One glutamate on the target, a mycothiol acetyltransferase from Alphaproteobacteria, sat at the end of a helix where both chains of the starting antibody Fv met it. Everything said here about structures and binding comes from computed predictions, not measurements.

Target: MSAALHLARPEDIERLLGLVAAFHKEEGLESTDEARYAALIPLLEGIPHGCIYLIGPARAPLGYVIVTFGWSVEFGGMDGFVDEIYIRPAVRGRGIATEVLIQLPKALATAGLTALHLEVERENETAQRLYTRTGFRPRERYMLMSKTL

Starting Fv: VH: DVQLQESGPSLVKPSQTLSLTCSVTGDSIRLGQWSWIRKFPGNRLEYMGYVNPFGGAEYNPSLKSRISITRDTSKNQYYLDLNSVTTEDTATYYCANLIGSYWGQGTLVTVSA VL: DIVLTQSPATLSVTPGNSVSLSCRASQSVKFLLHWYQQKSHESPRLLIKYASTLMSGIPSRFRGRGRGTRFRLSINSVETEDFGMYFCQQLGSSPWTFGGGTKLEIK

The predicted pose of the binder on its target:
Amino acid sequence: MSAALHLARPEDIERLLGLVAAFHKEEGLESTDEARYAALIPLLEGIPHGCIYLIGPARAPLGYVIVTFGWSVEFGGMDGFVDEIYIRPAVRGRGIATEVLIQLPKALATAGLTALHLEVERENETAQRLYTRTGFRPRERYMLMSKTL
Amino acid sequence: DVQLQESGPSLVKPSQTLSLTCSVTGDSIRLGQWSWIRKFPGNRLEYMGYVNPFGGAEYNPSLKSRISITRDTSKNQYYLDLNSVTTEDTATYYCANLIGSYWGQGTLVTVSA
Amino acid sequence: DIVLTQSPATLSVTPGNSVSLSCRASQSVKFLLHWYQQKSHESPRLLIKYASTLMSGIPSRFRGRGRGTRFRLSINSVETEDFGMYFCQQLGSSPWTFGGGTKLEIK
Repeated sequence: MSAALHLARPEDIERLLGLVAAFHKEEGLESTDEARYAALIPLLEGIPHGCIYLIGPARAPLGYVIVTFGWSVEFGGMDGFVDEIYIRPAVRGRGIATEVLIQLPKALATAGLTALHLEVERENETAQRLYTRTGFRPRERYMLMSKTL
Repeated sequence: DVQLQESGPSLVKPSQTLSLTCSVTGDSIRLGQWSWIRKFPGNRLEYMGYVNPFGGAEYNPSLKSRISITRDTSKNQYYLDLNSVTTEDTATYYCANLIGSYWGQGTLVTVSA
Repeated sequence: DIVLTQSPATLSVTPGNSVSLSCRASQSVKFLLHWYQQKSHESPRLLIKYASTLMSGIPSRFRGRGRGTRFRLSINSVETEDFGMYFCQQLGSSPWTFGGGTKLEIK
């Protein structure tokens, strides 16, 4: 099964809202329709803080990936962070995520990104093997810490 | 403040290529999506297309064989090339961001023998 | 291509009165419709995005509504600075198309 990536456009907003709502429900994240719309539409409008790809057929996407952009002195320039990645449950286990994790870094490198980061739960050994197999390496000395502002 | 400014010739002969530059100040174009729109005599607006940060462009199908939108991030500029122009391409040409929240001043291009 | 039909083509109004401008799409664009104003010798100015979201800096006398194929822009108590051309634009399907415009002029 081919996992083509399509840069999402404003006309994709309703399809995207459905997929993001499904992902947030699956992850136990409490988000409202208004909050999801407010977060997604600027990215579809082309603000420089990130981008959204649809996975698979553009008119019937199998999932999505959201990448946020930053700047890393350590990596020598612009980098990205996989903020969300979601594949519909019915099509999991078919190599789609592997294809995305191979194609996405190539597309981002074209825009000049020097590195791509993600986080994965320590207990999710299946996802960790997938990320390792596609070229991600753990940064064992570090952990993510957050403060709400 | 993001500002856009069109530049290029005001007069182009039929069959030539119309080439315009949009210079952007106040922010980098590298990660944005940038468009060209034209207004014909008689107040008809046409969305011509746009360029994305990943090497792609989307064009109005009516122009697809004649149009090219490109960018040079080192100059913070993006460009319109419209090949094989006719008098029907006479219009005011605007550069704008993807959804039209920022616009240039517009430049009138007349196609005349 | 989705065709946007704006009516009326010209609307004459005395300042202080209220008006409503119409935009009709040939097929559903859901809520993906923008409204622009263009005054003489100026670039288009985005007033309302996605049918009803007022852009920052636009007076509250402007209001957009509609969904699907029928949309309206209302101007409550028209001011002299409001005269000019008004265009709708759809983003529901590529290519993104504009309406033919409504000229708002002083009566």

H: and L: mark the antibody's heavy and light chains, numbered sequentially along each. Unprefixed residues, such as that glutamate, E45, are the target's. Each variant was built on and compared with the best design so far, the reference.

H:N52->D + H:F54->L + L:L32->M came first. In CDR-H2, H:N52 lay against L7 and H:F54 against L7, C51, L108 and A111, while L:L32 in CDR-L1 touched E11 and I13. The predicted grip loosened. No reliable pose emerged, though a charge beside L7 and a smaller side chain on that greasy patch were plausible costs.

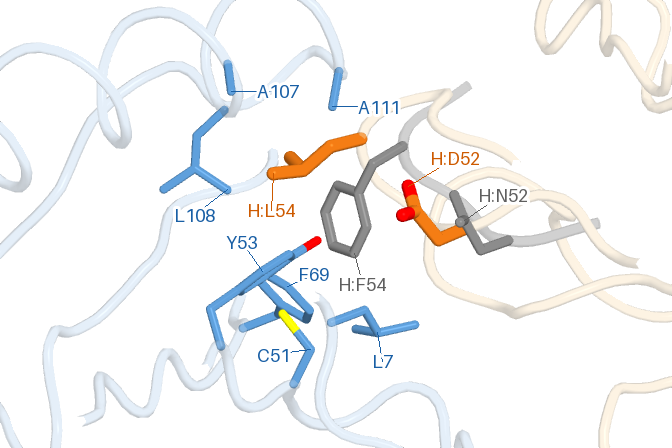
H:F54->L and H:N52->D near L7, C51, L108 and A111, with old side chains gray, new ones orange and target residues blue. These views use one predicted model apiece and draw its polar contacts as dashes; the discussion ignores those that don't recur across predictions.

H:F54->G + L:S93->A + L:S94->R removed the same ring and altered CDR-L3, where L:S93 grazed E11 and L:S94 hydrogen-bonded to R9 and E11. Modelled binding went down, with no dependable pose. Glycine offers almost no packing surface, and arginine may have repelled R9.

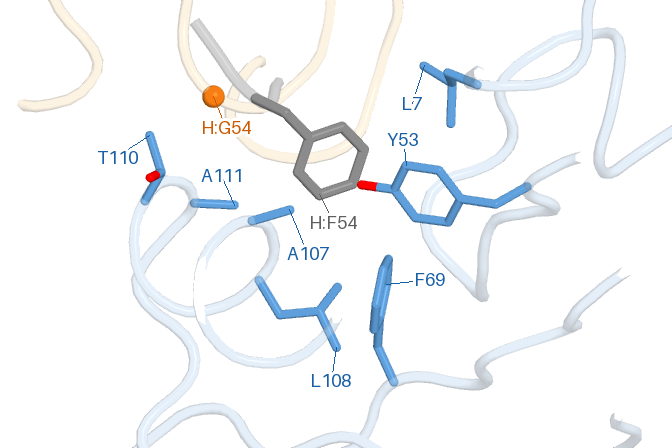
H:F54->G laid onto the earlier design's pose, near L7, F69, L108 and A111.

H:L98->V + L:K49->P changed a CDR-H3 leucine resting on P10 and E45 and a framework lysine salt-bridged to E45. With these introduced, binding was predicted to weaken. The pose was uncertain, but proline cannot make that bridge and may distort the backbone.

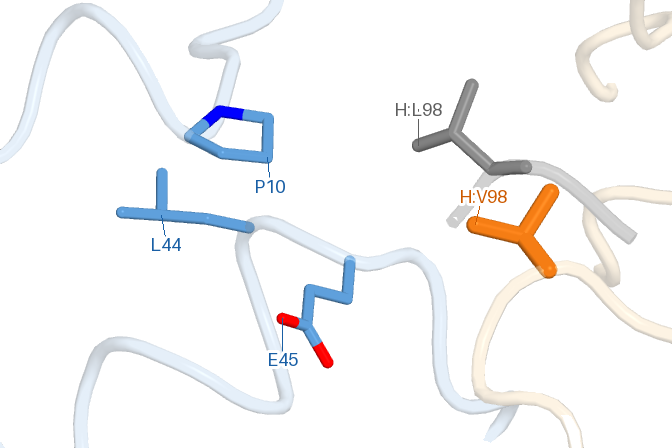
H:L98->V beside P10, L44 and E45.

H:N52->A alone trimmed the asparagine lying on L7. The computed grip slackened, and without a trustworthy pose the reason stayed unclear.

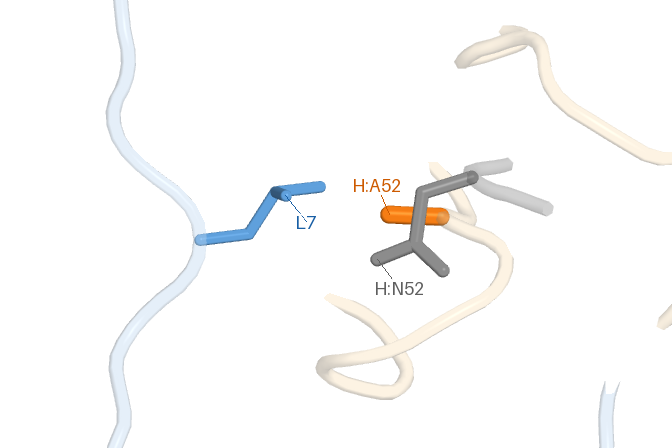
H:N52->A beside L7.

H:L98->Y put a ring in place of the leucine on P10 and E45. Predicted binding rose, and this became the reference. The tyrosine packed only against P10. Aromatic rings stack well on proline, which may explain the gain.

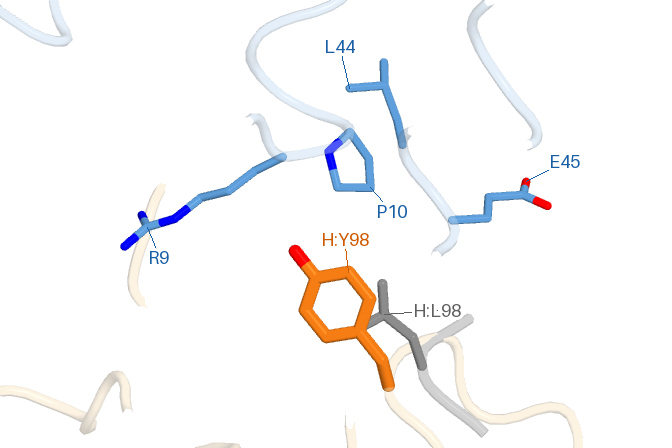
H:L98->Y near R9, P10, L44 and E45.

H:L31->R + H:N52->Q replaced a CDR-H1 leucine nestled against P48, F69 and M78, plus the asparagine on L7. Binding was expected to weaken sharply. No convincing pose formed, perhaps because a charge suited that nonpolar cluster poorly.

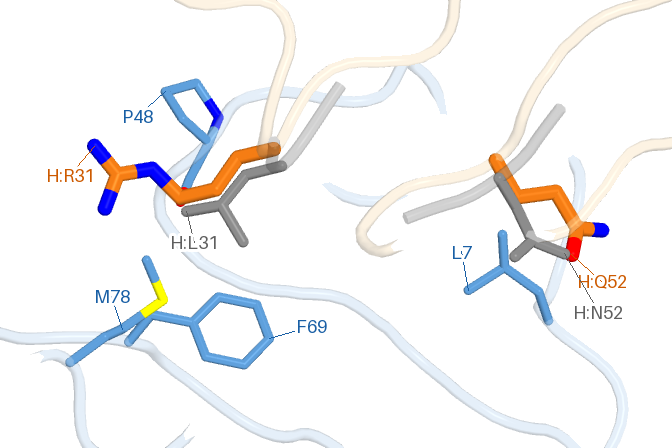
H:L31->R and H:N52->Q near L7, P48, F69 and M78.

L:Y50->H + L:G92->D changed the CDR-L2 tyrosine that covered I41 and hydrogen-bonded to E45, and a glycine brushing E11. The modelled grip loosened greatly, leaving the pose unresolved. Histidine has less reach, and aspartate may have repelled E11.

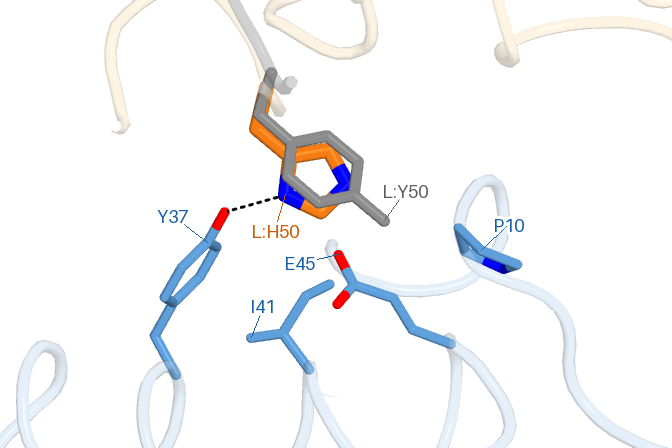
L:Y50->H near P10, Y37, I41 and E45.

H:Q33->R + H:G56->D involved a CDR-H1 glutamine that skimmed L7, L44 and G46, and a CDR-H2 glycine with no steady contact. Computed binding went far up, making this the reference. H:R33 packed on L7 and G46 and hydrogen-bonded to the backbone of A8, L43 and L44. Carbonyls exposed at a helix end are good partners for arginine. H:D56 still made no lasting contact, so the arginine looked the likelier contributor.

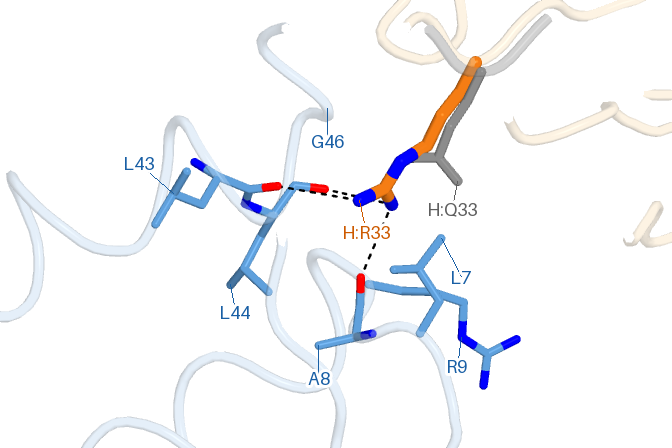
H:Q33->R among L7, A8, L43, L44 and G46.

H:R33->P + H:P53->L + H:Y98->Q replaced that arginine, a proline just touching T110 and A111, and the tyrosine on P10. Binding was predicted to weaken steeply. There was no credible pose, possibly because both the arginine's hydrogen bonds and the ring were gone.

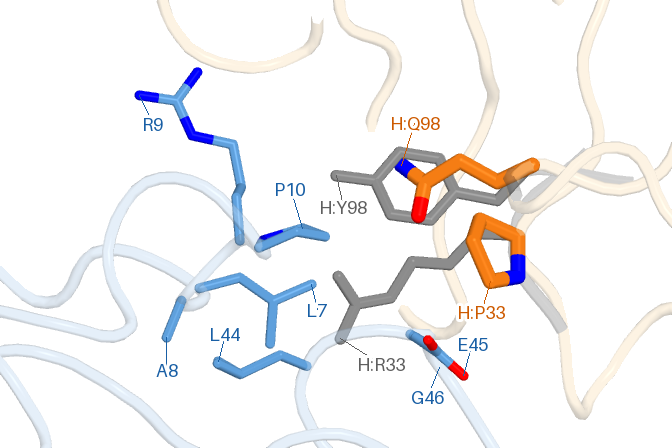
H:R33->P and H:Y98->Q laid onto the earlier design's pose, near A8, P10, L44 and E45.

H:R33->S changed only the residue bonded to the target's backbone. The predicted grip became much looser, with no settled pose. This isolated the arginine's importance, and serine was presumably too short to span those carbonyls.

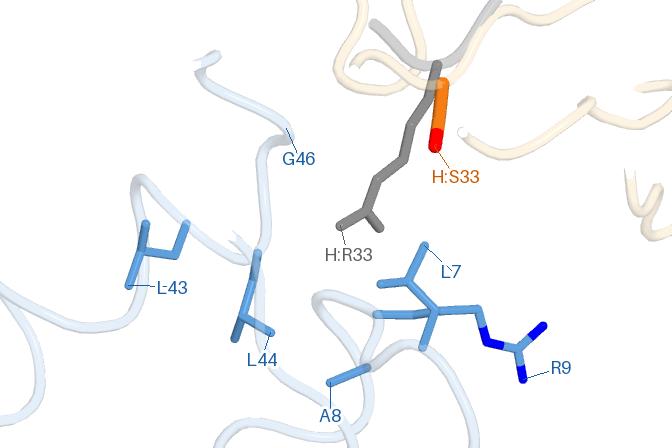
H:R33->S near L7, A8, L43, L44 and G46.

L:Y50->K exchanged the tyrosine on I41 and E45 for a positive charge. Modelled binding fell. The lysine kept I41 and formed a salt bridge with E45, while L:K30 and L:R67 lost theirs to E14. A new charge pair apparently did not make up for the ring.

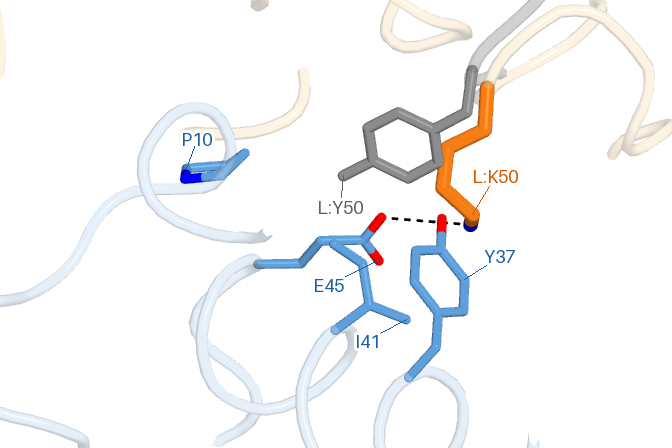
L:Y50->K near Y37, I41 and E45.

H:Y50->W + H:N52->A + L:F31->Y changed a CDR-H2 tyrosine grazing R9, the asparagine on L7, and a CDR-L1 phenylalanine then on I13 and Y37. Binding was predicted to improve, and this became the reference. H:W50 packed on L7, which H:A52 hardly reached, and L:Y31 lay on I13 and E14, hydrogen-bonding to the latter. H:D56 also reached L7, and H:R30 gained M78 and a hydrogen bond to the A111 backbone. H:F54 left L7, and the L:K30 and L:R67 bridges to E14 disappeared. The alanine had hurt on its own earlier, so perhaps it now made room for tryptophan, but no swap could be credited individually.

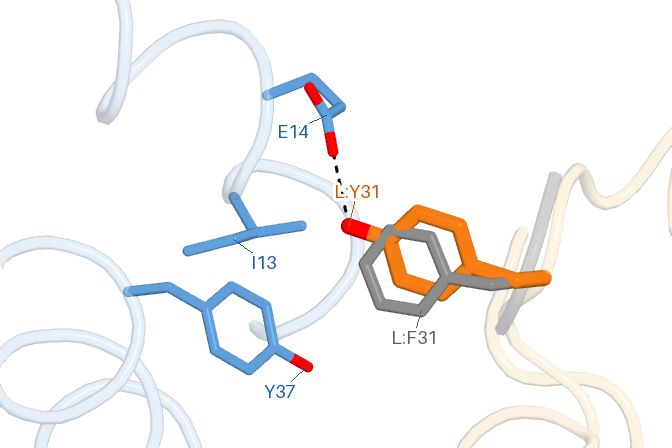
L:F31->Y beside I13, E14 and Y37.

H:L31->V + L:L91->K shortened the leucine on P48, F69 and M78 and replaced a CDR-L3 leucine at the edge of E11. The computed grip loosened markedly. No firm pose resulted, though valine may have underfilled the cluster.

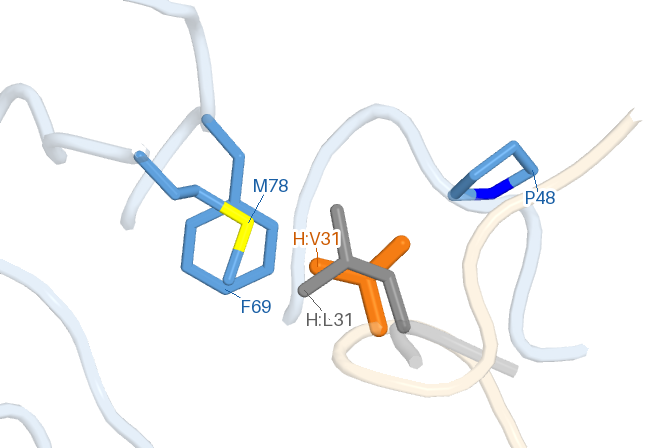
H:L31->V near P48, F69 and M78.

H:E58->R + L:Y31->F + L:S94->Y altered a CDR-H2 salt bridge to R9, the hydroxyl bonded to E14, and the serine bonded to R9 and E11. Predicted binding went far down. H:R58 sat near the like charge of R9, L:F31 returned to I13 and Y37, and L:Y94 only brushed R9 and E11. Repulsion and lost hydrogen bonds probably outweighed H:W50 reaching R9 and L:K30 regaining its bridge.

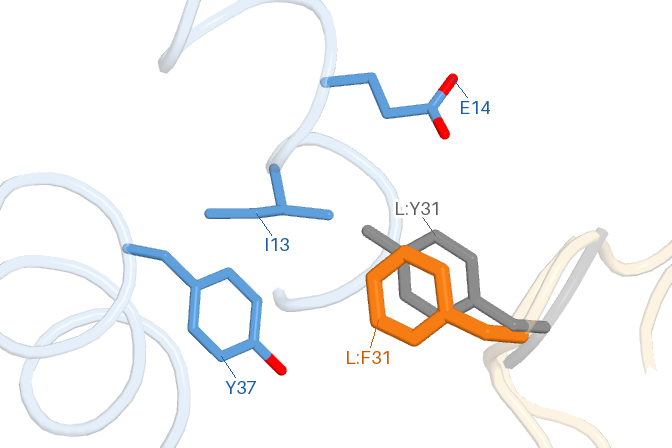
L:Y31->F beside I13, E14 and Y37.

H:F54->I + L:Y31->K + L:G92->L replaced the ring now on C51, F69, L108, A111 and L113, the tyrosine on I13 and E14, and the glycine near E11. Binding was expected to weaken. H:I54 shifted to Y53, A107 and A111, L:K31 found no steady partner, and L:L92 stayed peripheral. L:K30 regained E14, but H:R30 and H:D56 lost hydrogen bonds to A111 and Y53. Isoleucine seemingly could not fill the ring's niche.

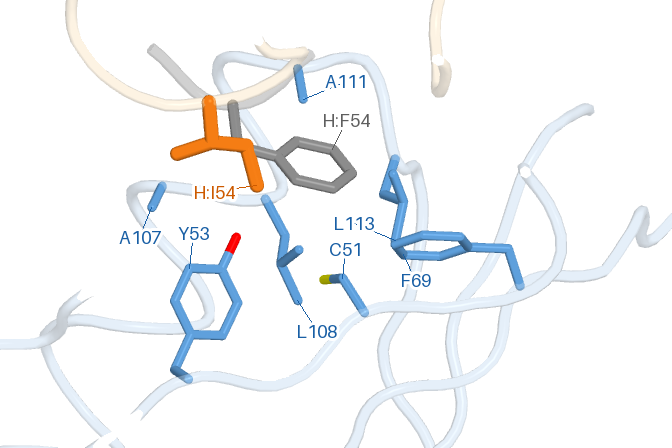
H:F54->I among C51, Y53, F69, A107, L108, A111 and L113.

H:Y98->L + L:Y31->W + L:Y50->I replaced tyrosines that touched, respectively, P10 and E45, I13 and E14, and I41 and E45. The modelled grip loosened greatly. H:L98 kept only E45, L:W31 moved to Y37, and L:I50 kept only I41. Some new packing appeared elsewhere, but probably too little to offset losing the ring on P10 and the hydrogen bonds to both glutamates.

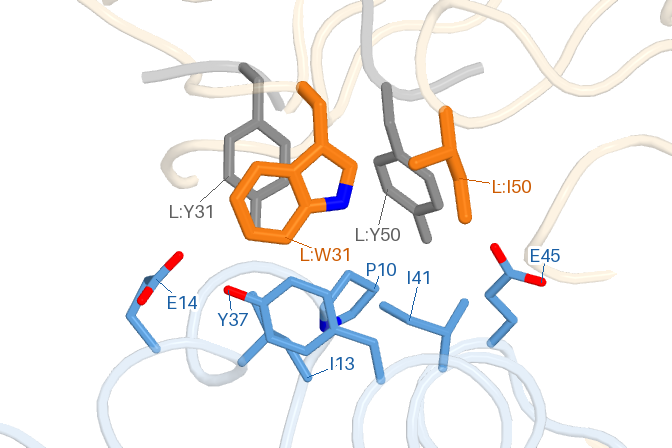
L:Y50->I and L:Y31->W near I13, E14, Y37, I41 and E45.

H:L31->I + L:L91->V + L:S94->N changed the leucine on P48, F69 and M78, the leucine skirting E11, and the serine bonded to R9 and E11. Computed binding dropped sharply. H:I31 and L:V91 kept the same neighbours, but L:N94 lost steady contact, H:D56 let go of L7 and Y53, and L:Y31 left I13. The missing hydrogen bonds were a plausible cause, though the swaps could not be separated.

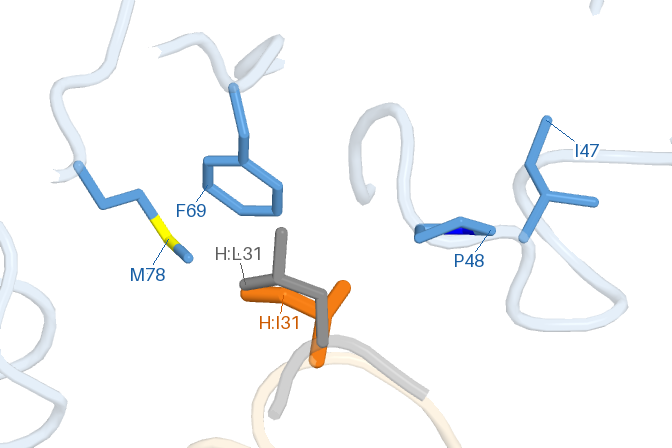
H:L31->I near I47, P48, F69 and M78.

The best design overall carried H:Q33->R + H:Y50->W + H:N52->A + H:G56->D + H:L98->Y + L:F31->Y. It was predicted to bind far better than the start, with moderate confidence in the interface.

Final Fv: VH: DVQLQESGPSLVKPSQTLSLTCSVTGDSIRLGRWSWIRKFPGNRLEYMGWVAPFGDAEYNPSLKSRISITRDTSKNQYYLDLNSVTTEDTATYYCANYIGSYWGQGTLVTVSA VL: DIVLTQSPATLSVTPGNSVSLSCRASQSVKYLLHWYQQKSHESPRLLIKYASTLMSGIPSRFRGRGRGTRFRLSINSVETEDFGMYFCQQLGSSPWTFGGGTKLEIK

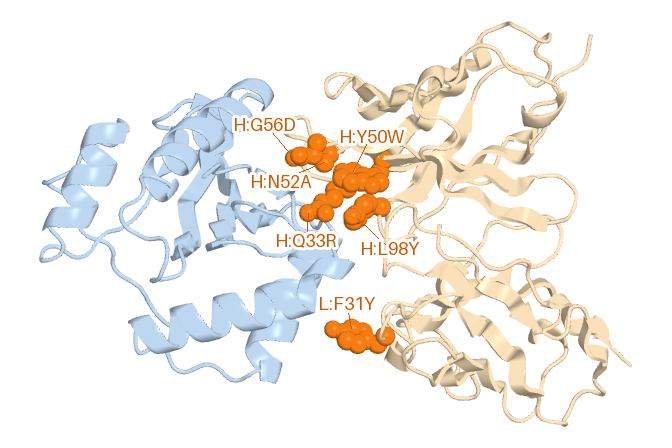
The final complex, with the target pale blue, the binder pale orange and side chains that differ from the start as orange spheres.

The predictions favored arginine at H:33 to reach the backbone of A8, L43 and L44, and a ring at H:98 over P10. Both were supported by single swaps, as was tyrosine over lysine at L:50 against I41 and E45. On evidence from combined swaps, they favored leucine at H:31 and phenylalanine at H:54 for the nonpolar surface around F69, and tryptophan at H:50 with alanine at H:52 beside L7. The charged residues were best served by glutamate at H:58 for R9, serine at L:94 for R9 and E11, tyrosine at L:31 for E14, and lysine at L:49 for E45. The models argued against shortening H:R33, putting charge into the nonpolar patch, placing like charges near R9 or E11, and giving up a well-seated ring for a salt bridge.